# Designing a minibinder for an Enterocloster SWIM zinc finger protein

The target is a SWIM zinc finger family protein from Enterocloster, possibly a single domain of it.

Target sequence: MINTATWNQWDDIHSTSEQLKRQKKACEKGLSPLEINESDCNAVFKGSSSKYTTTLSNCTCRDFALRKLPCKHMYRLAYELHLFNPPCEVASTDVPQLNKNEAMQIIKSVLTPEEQQIFGYFCYHCGNNNASEELFPIEFANKLIGANLACEVTDTAKLLKHLHISKVRKFLPPGTKSPRTKAELIDIVAPTVNNNDIIFPDEKKCLTLHPSVSHLGHTIHRQICIMYPDSEQEYV

Starting binder sequence: SEELRRQFRSLSEELRAIEAGAENVDEEFEELLQEARDRLALMQEYFDEDGDEEEGEENLNEAFEAAMKVRREARRR

Structure prediction before any mutation:
């Protein structure tokens, strides 16, 4: 449940020139939140040297620390929670999107032919909407992350889906009755599980496509299939 | 674009070659062939109407996936 009383503490200050400037800045391209938790009314934003943790009543950025008035991050969070109508159109993303040729140049320069074929299948898998993430060996995963071709999944529920149910049950408090289905079990434990406690076999990492290329999933897959027409990689 | 047209032609030629060599086409295989034909026809309409590049990429992706299912089934037989 969203606590709108917290946001109402600011009701008398939004029309000042300084607050209008911050409302406009909240609309800027670079201000999409890295994470948002609607039930807890918080978000994480990218800073120039660190991340900022933002709620409806405070933010760890310097602007709030100095002024104790809503910063651009707090206005953006309020917008995402439908508590604030910005004075200008909000930019949809701050991550530049690559075109097909740019993405393929990176893929060819960074990955071996075998790795390219594996990545192409991953792109198909992500684009098919049946699964948006996959486990990879740590060395390959780090290569994909370093090239901005993939990023780590942060959604705890998605991470837990990749564990065997017996390992997910270990996150239940002692004496808690286990539900009948894995989906119900994940719903119960995910809000309290720290992602650092989720350990996959063989130190694998759970990845999804990087936002700069996620729109190209099926296109990348097609290009790789054309490059390697005799590949024995399975198509789904 | 020229690359889309080249890939479309290559895919069309492959499908025609598979059809020409196919024997004992049952109902399941014919359904795969028809899906691929339909997707290639949509791609031809895209070129005839000068659709935008993003639409062309999406249509070619759909045609490519349909054709790959035909190729896989033909190889199994």
């Amino acid at each position: 449940m969203i606590n709108t009383a917290t946001w109402n503490q600011w009701d008398d200050i939004h029309s000042t020139s300084e607050q209008l400037k911050r409302q406009k800045k909240a609309c800027e391209k670079g201000l999409s939140p890295l994470e948002i938790n609607e039930s807890d009314c918080n978000a994480v934003f990218k800073g120039s040297s660190s991340k900022y943790t933002t709620t409806l009543s405070n933010c760890t950025c310097r602007d709030f620390a100095l002024r104790k008035l809503p910063c651009k991050h707090m206005y953006r969070l309020a917008y995402e929670l439908h508590l604030f109508n910005p004075p200008c159109e909000v930019a949809s993303t701050d991550v530049p999107q690559l075109n097909k040729n740019e993405a393929m140049q990176i893929i060819k320069s960074v990955l071996t032919p075998e790795e390219q074929q594996i990545f192409g299948y991953f792109c198909y898998h992500c684009g098919n909407n049946n699964a948006s993430e996959e486990l990879f060996p740590i060395e390959f995963a780090n290569k994909l992350i370093g090239a901005n071709l993939a990023c780590e999944v942060t959604d705890t529920a998605k991470l837990l889906k990749h564990l065997h149910i017996s390992k997910v049950r270990k996150f239940l408090p002692p004496g808690t009755k286990s539900p009948r289905t894995k989906a119900e079990l994940i719903d119960i434990v995910a809000p309290t599980v720290n992602n650092n406690d989720i350990i996959f076999p063989d130190e694998k990492k759970c990845l999804t496509l990087h936002p700069s290329v996620s729109h190209l999933g099926h296109t990348i897959h097609r290009q790789i299939c054309i490059m390697y027409p005799d590949s024995e990689q399975e198509y789904v | 674009s020229e690359e889309l047209r080249r890939q479309f032609r290559s895919l069309s030629e492959e499908l025609r070659a598979i059809e020409a060599g196919a024997e004992n086409v049952d109902e399941e295989f014919e359904e795969l062939l028809q899906e691929a034909r339909d997707r290639l026809a949509l791609m031809q309409e895209y070129f005839d109407e000068d659709g935008d590049e993003e639409e062309g990429e999406e249509n070619l992706n759909e045609a490519f996936e349909a054709a790959m299912k035909v190729r896989r089934e033909a190889r199994r037989r």

All structures and outcomes here are computed predictions, and none has been confirmed by experiment.

## L to M at position 42

The binder's L42, in helix 2, has no stable contact with the target. What happens when it becomes methionine?

The design is predicted to bind better and becomes the parent sequence. M42 rests against the target's R62, perhaps because its unbranched, flexible side chain reaches farther than leucine. Elsewhere, the binder's E55 gains a hydrogen bond to target S48 and its E58 a salt bridge to target K72, while its E65 loses a hydrogen bond to target H218.

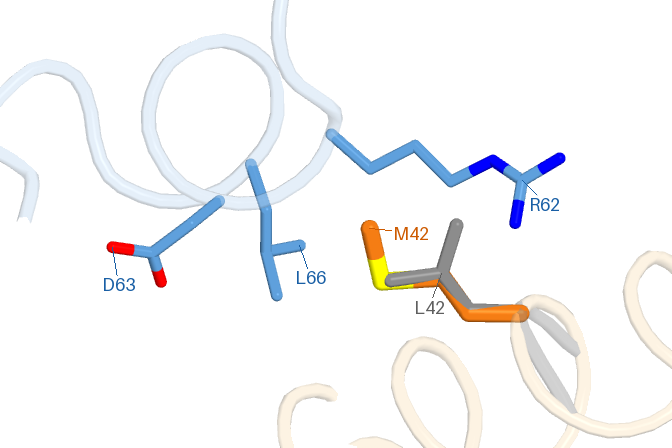
L to M at position 42 near target R62, D63 and L66, with the old binder laid onto the new pose, the old side chain gray, the new one orange and target residues blue. Dashes in these pictures mark polar contacts in a single prediction; the discussion ignores those that don't recur across predictions.

## L to M at position 4

In helix 1, the binder's L4 only grazes the target's R222. How does methionine compare?

This replacement is expected to enhance affinity, so the parent sequence now carries M4 and M42. M4 makes no lasting contact with the target, which leaves the gain unexplained.

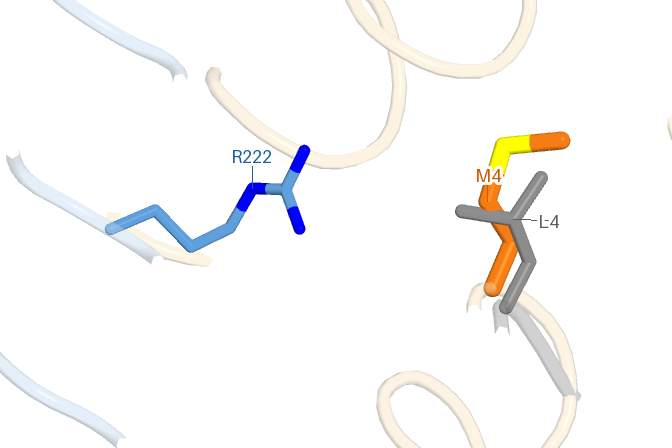
L to M at position 4, beside target R222.

## L to R at position 33

The binder's L33, in helix 2, does not consistently touch the target. Does arginine here make a difference?

The design ranks worse and is set aside. R33 finds no partner either, though the binder's E58 now lies against target K25. These contacts do not account for the decline.

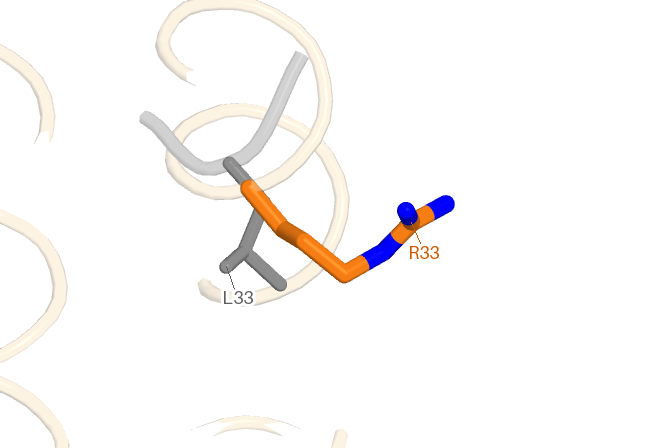
L to R at position 33, with no target residue near enough to draw.

## D to Y at position 38

The binder's D38, in helix 2, leans on the target's L66. How does the larger, aromatic tyrosine fare?

It is predicted to bind far worse and is not kept. Y38 has no stable contact, the binder shifts, and its neighboring R39 loses hold of target D63 and L66. Although a ring might seem a good partner for leucine, its bulk may not fit here.

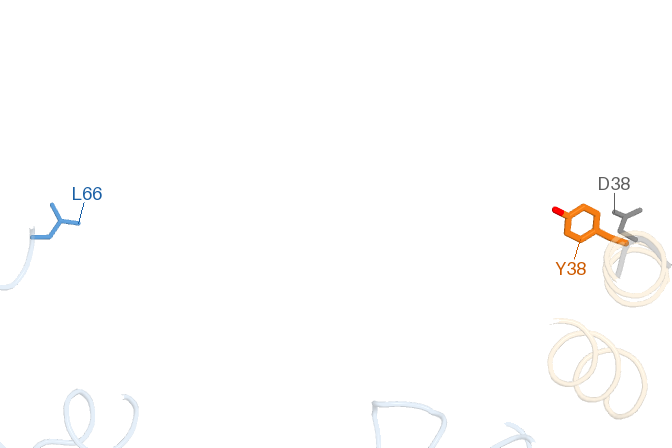
D to Y at position 38, beside target L66.

## M to Q at position 42

The binder's M42 lies against the target's R62. What follows from a replacement with glutamine, similar in length but polar?

Predicted affinity falls sharply, so M42 stays. Q42 makes no steady contact, and the binder moves, breaking the salt bridge from its R39 to target D63. Since leucine also lacks the contact with R62, the position seems to need both reach and a nonpolar surface.

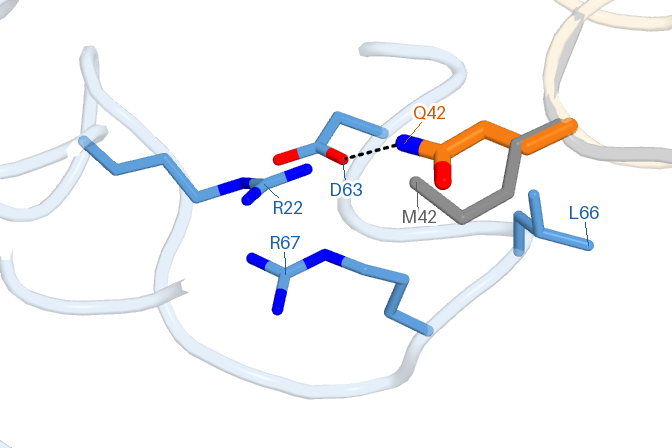
M to Q at position 42 near target R22, D63, L66 and R67, with the old binder laid onto the new pose.

## E to L at position 3

The binder's E3, in helix 1, forms a salt bridge with the target's K100 and a hydrogen bond with its Q223. What does leucine do in its place?

By the model, this design is much less likely to bind, and it is dropped. No reliable binding arrangement emerges. Leucine can make neither polar interaction, which probably costs helix 1 an anchor.

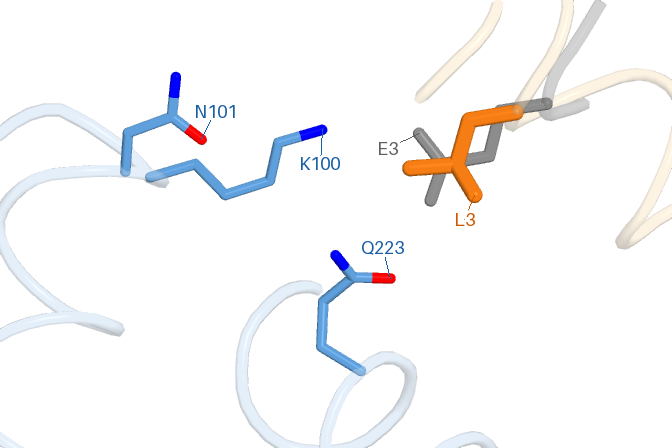
E to L at position 3, near target K100, N101 and Q223.

## E to R at position 62

In helix 3, the binder's E62 forms salt bridges with the target's K21 and R22, but also sits near the target's like-charged E18. What is the net effect of switching to arginine?

The design is predicted to bind more weakly, leaving the parent sequence unchanged. The new arginine has no stable partner, and the binder repositions, gaining salt bridges through its D50 and D52 but losing the one through its R39. Attraction to the two basic target residues apparently outweighs repulsion from E18.

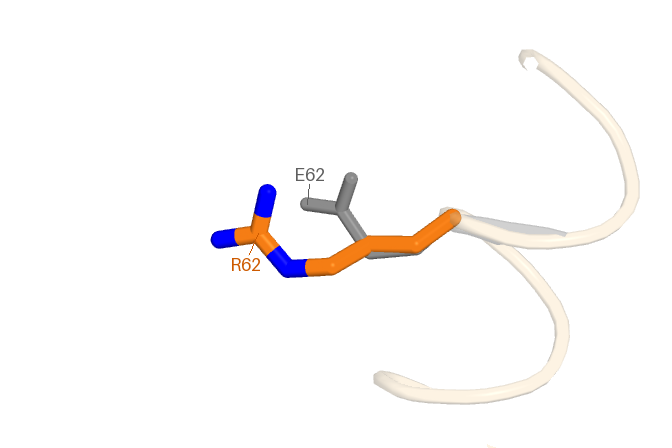
E to R at position 62, with the old binder laid onto the new pose and no target residue near enough to draw.

## E to R at position 3

The binder's E3 pairs with the target's K100 and Q223. How does arginine, which can form hydrogen bonds but is positively charged, perform there?

It ranks far worse and is discarded, with no convincing placement on the target. Arginine would be expected to repel K100. Together with the leucine design, this suggests that the negative charge matters.

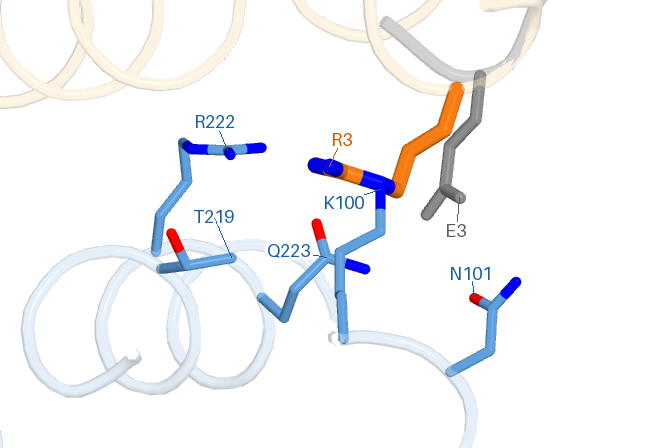
E to R at position 3, laid onto the parent's pose near target K100, R222 and Q223.

## F to L at position 64

The binder's F64, in helix 3, sits against the target's R222 and C225. What happens with leucine, also hydrophobic but smaller?

A large loss of affinity is expected, so F64 remains. The model cannot place this binder with confidence. Leucine probably fails to cover the surface that the broad, flat ring does.

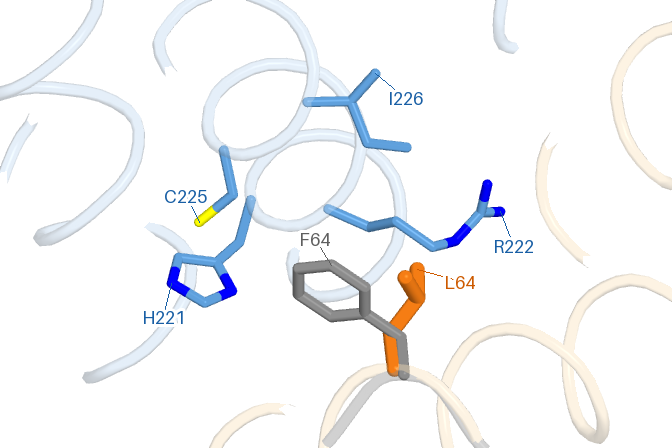
F to L at position 64, laid onto the parent's pose near target H221, R222, C225 and I226.

## R to D at position 39

The binder's R39, in helix 2, forms a salt bridge with the target's D63 and touches its L66, while lying near the target's positive R22 and R67. How does aspartate suit this mixed setting?

The design is predicted to bind far worse and is not carried forward. Its position on the target becomes uncertain. Aspartate likely repels D63 and is too short to reproduce the packing against L66, whatever it might gain from the nearby arginines.

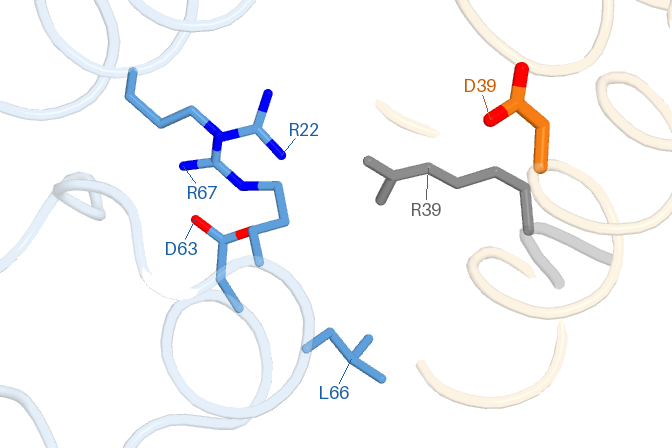
R to D at position 39, among target R22, D63, L66 and R67.

## E to F at position 65

The binder's E65, in helix 3, has a salt bridge to the target's K21 and lies near the target's acidic E18. What does phenylalanine change?

The design ranks worse, so E65 stays. F65 nestles against target Y124 and H218, but the binder shifts, and its D38, E49 and E55 lose contacts. The aromatic packing seems not to repay the lost salt bridge.

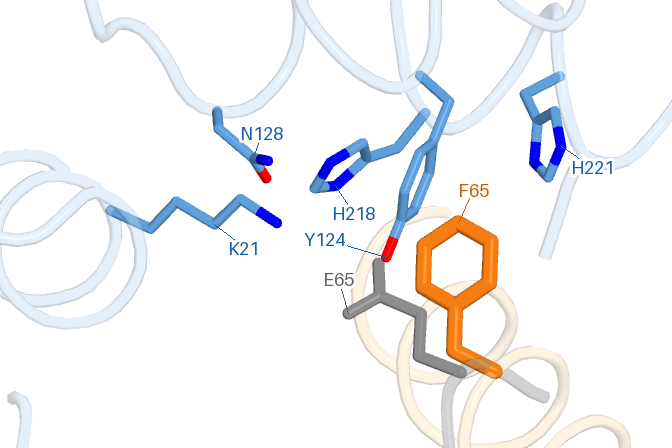
E to F at position 65, near target K21, Y124, H218 and H221.

## E to K at position 49

In helix 2, the binder's E49 forms a hydrogen bond with the target's S49 and a salt bridge with the target's R62. What comes of reversing its charge with lysine?

Tighter binding is predicted, and K49 joins M4 and M42 in the parent sequence. The lysine gives up both interactions and merely brushes target S49. The contacts do not explain the gain, but it shows that a modelled salt bridge can be dispensable.

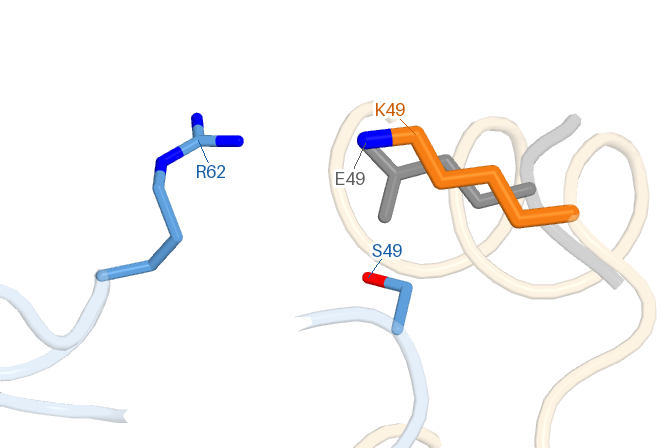
E to K at position 49, near target S49 and R62.

## K to F at position 49

The binder's K49 makes only a glancing contact with the target's S49. How does phenylalanine compare?

The model makes this design far less likely to bind, and K49 is retained. F49 does press against target S49, so closer contact is not enough. Both glutamate and lysine fare better, hinting that a flexible, charged side chain suits this polar loop more than a hydrophobic ring does.

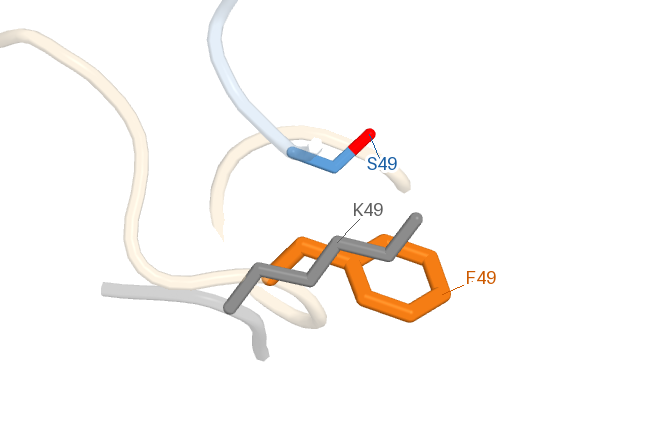
K to F at position 49, beside target S49.

## R to W at position 72

The binder's R72, in helix 3, rests on the target's Y235. What is the effect of tryptophan?

The replacement is expected to reduce affinity and is not kept. W72 touches target E234 as well as Y235, and the binder's E65 gains a hydrogen bond to target H218, but its E57 loses a backbone hydrogen bond to target R222. The bulky ring may disturb how helix 3 sits.

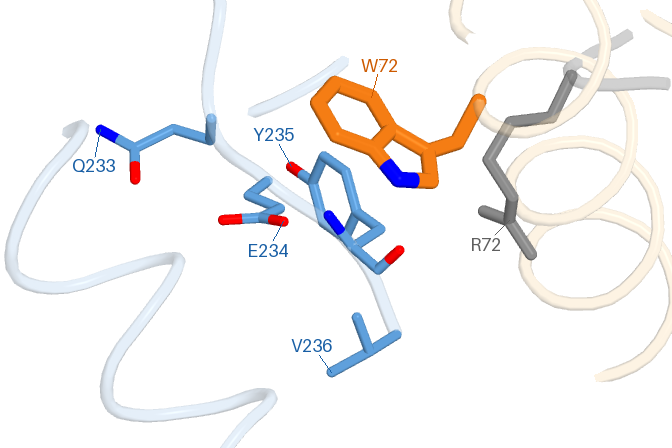
R to W at position 72, near target E234, Y235 and V236.

## E to D at position 58

The binder's E58, in helix 3, forms a salt bridge with the target's K72. Does shortening it to aspartate matter?

The design is predicted to bind worse, so E58 remains. D58 forms salt bridges with both K25 and K72 of the target, so the contacts give no clear reason. Aspartate's weaker tendency to form helices is one possibility.

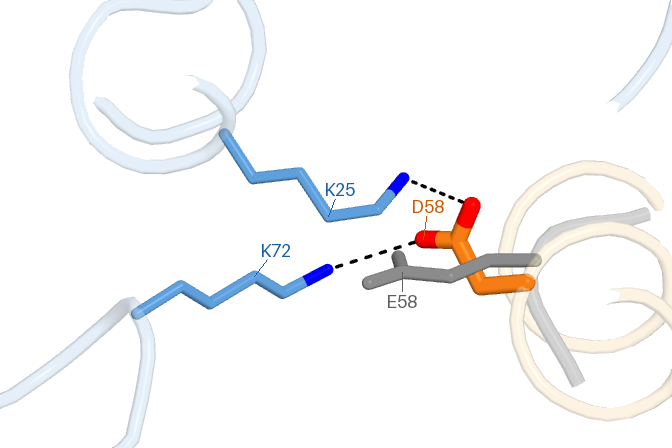
E to D at position 58, near target K25 and K72.

## E to L at position 57

The binder's E57, in helix 3, forms salt bridges with the target's K100 and R222, packs against K100 and shares a backbone hydrogen bond with R222. How does leucine fare here?

Much weaker binding is predicted, and the parent sequence stands. The model finds no dependable arrangement for the complex. Leucine could supply packing, but probably leaves this basic patch without a needed countercharge.

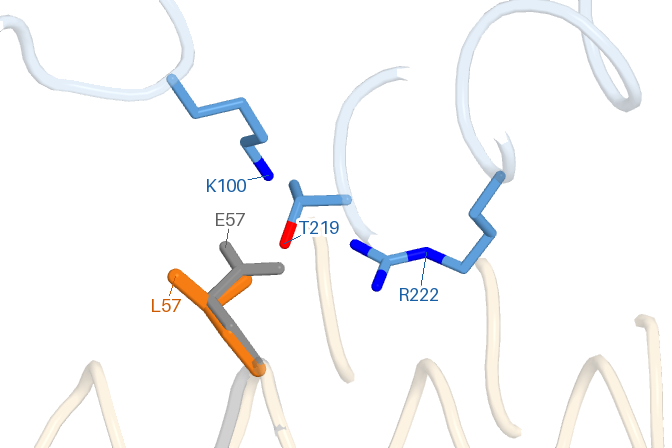
E to L at position 57, laid onto the parent's pose near target K100, T219 and R222.

## E to F at position 65, alongside K49

The binder's E65 still pairs with the target's K21, close to the target's E18. What does phenylalanine do now that the parent sequence contains K49?

It again ranks worse and is left out. F65 contacts target Y124 and H218 as before. The repeated result supports the inference that the salt bridge is worth more than this packing.

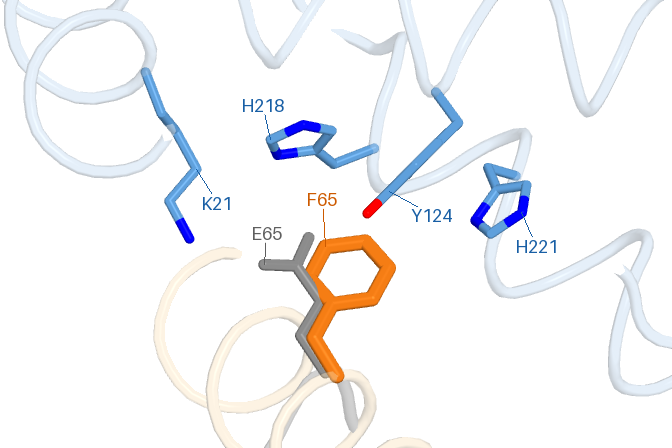
E to F at position 65 in the K49 binder, near target K21, Y124, H218 and H221.

## The best design

The best design carries L to M at position 4, L to M at position 42 and E to K at position 49. It is predicted to bind far better than the starting binder, with a confidently modelled interface.

Final binder sequence: SEEMRRQFRSLSEELRAIEAGAENVDEEFEELLQEARDRLAMMQEYFDKDGDEEEGEENLNEAFEAAMKVRREARRR

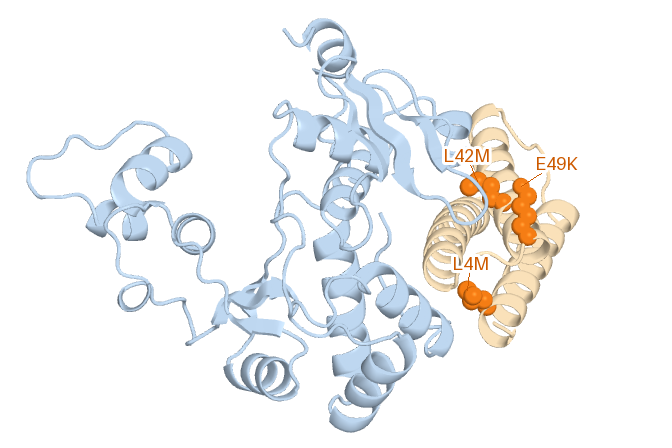
The final complex, with the target pale blue, the binder pale orange and the side chains that differ from the start as orange spheres.

## What this target wants from a binder

The predictions favor acidic side chains facing the target's basic residues. Binder E3 and E57 matter greatly, both meeting target K100 and E57 also meeting R222. Beside them, binder F64 supplies an aromatic ring against target R222 and C225. The binder's Q7, L60 and N61 also contact this region, though their importance is untested. Elsewhere in helix 3, the model prefers glutamate at 58 for target K72 and at 62 and 65 for target K21, along with arginine at 72 against target Y235.

In the binder's helix 2, the predictions favor a small D38 against target L66, a long, positive R39 for target D63, and a flexible, nonpolar M42 against target R62. They also favor binder M4 and K49, for reasons the contacts do not reveal.

The model argues against removing the charge at binder positions 3 or 57, reversing it at 3, 39 or 62, shortening the side chains at 58 or 64, and introducing glutamine at 42 or arginine at 33. It also disfavors the aromatic replacements tried at 38, 49, 65 and 72, even where they add contacts with the target.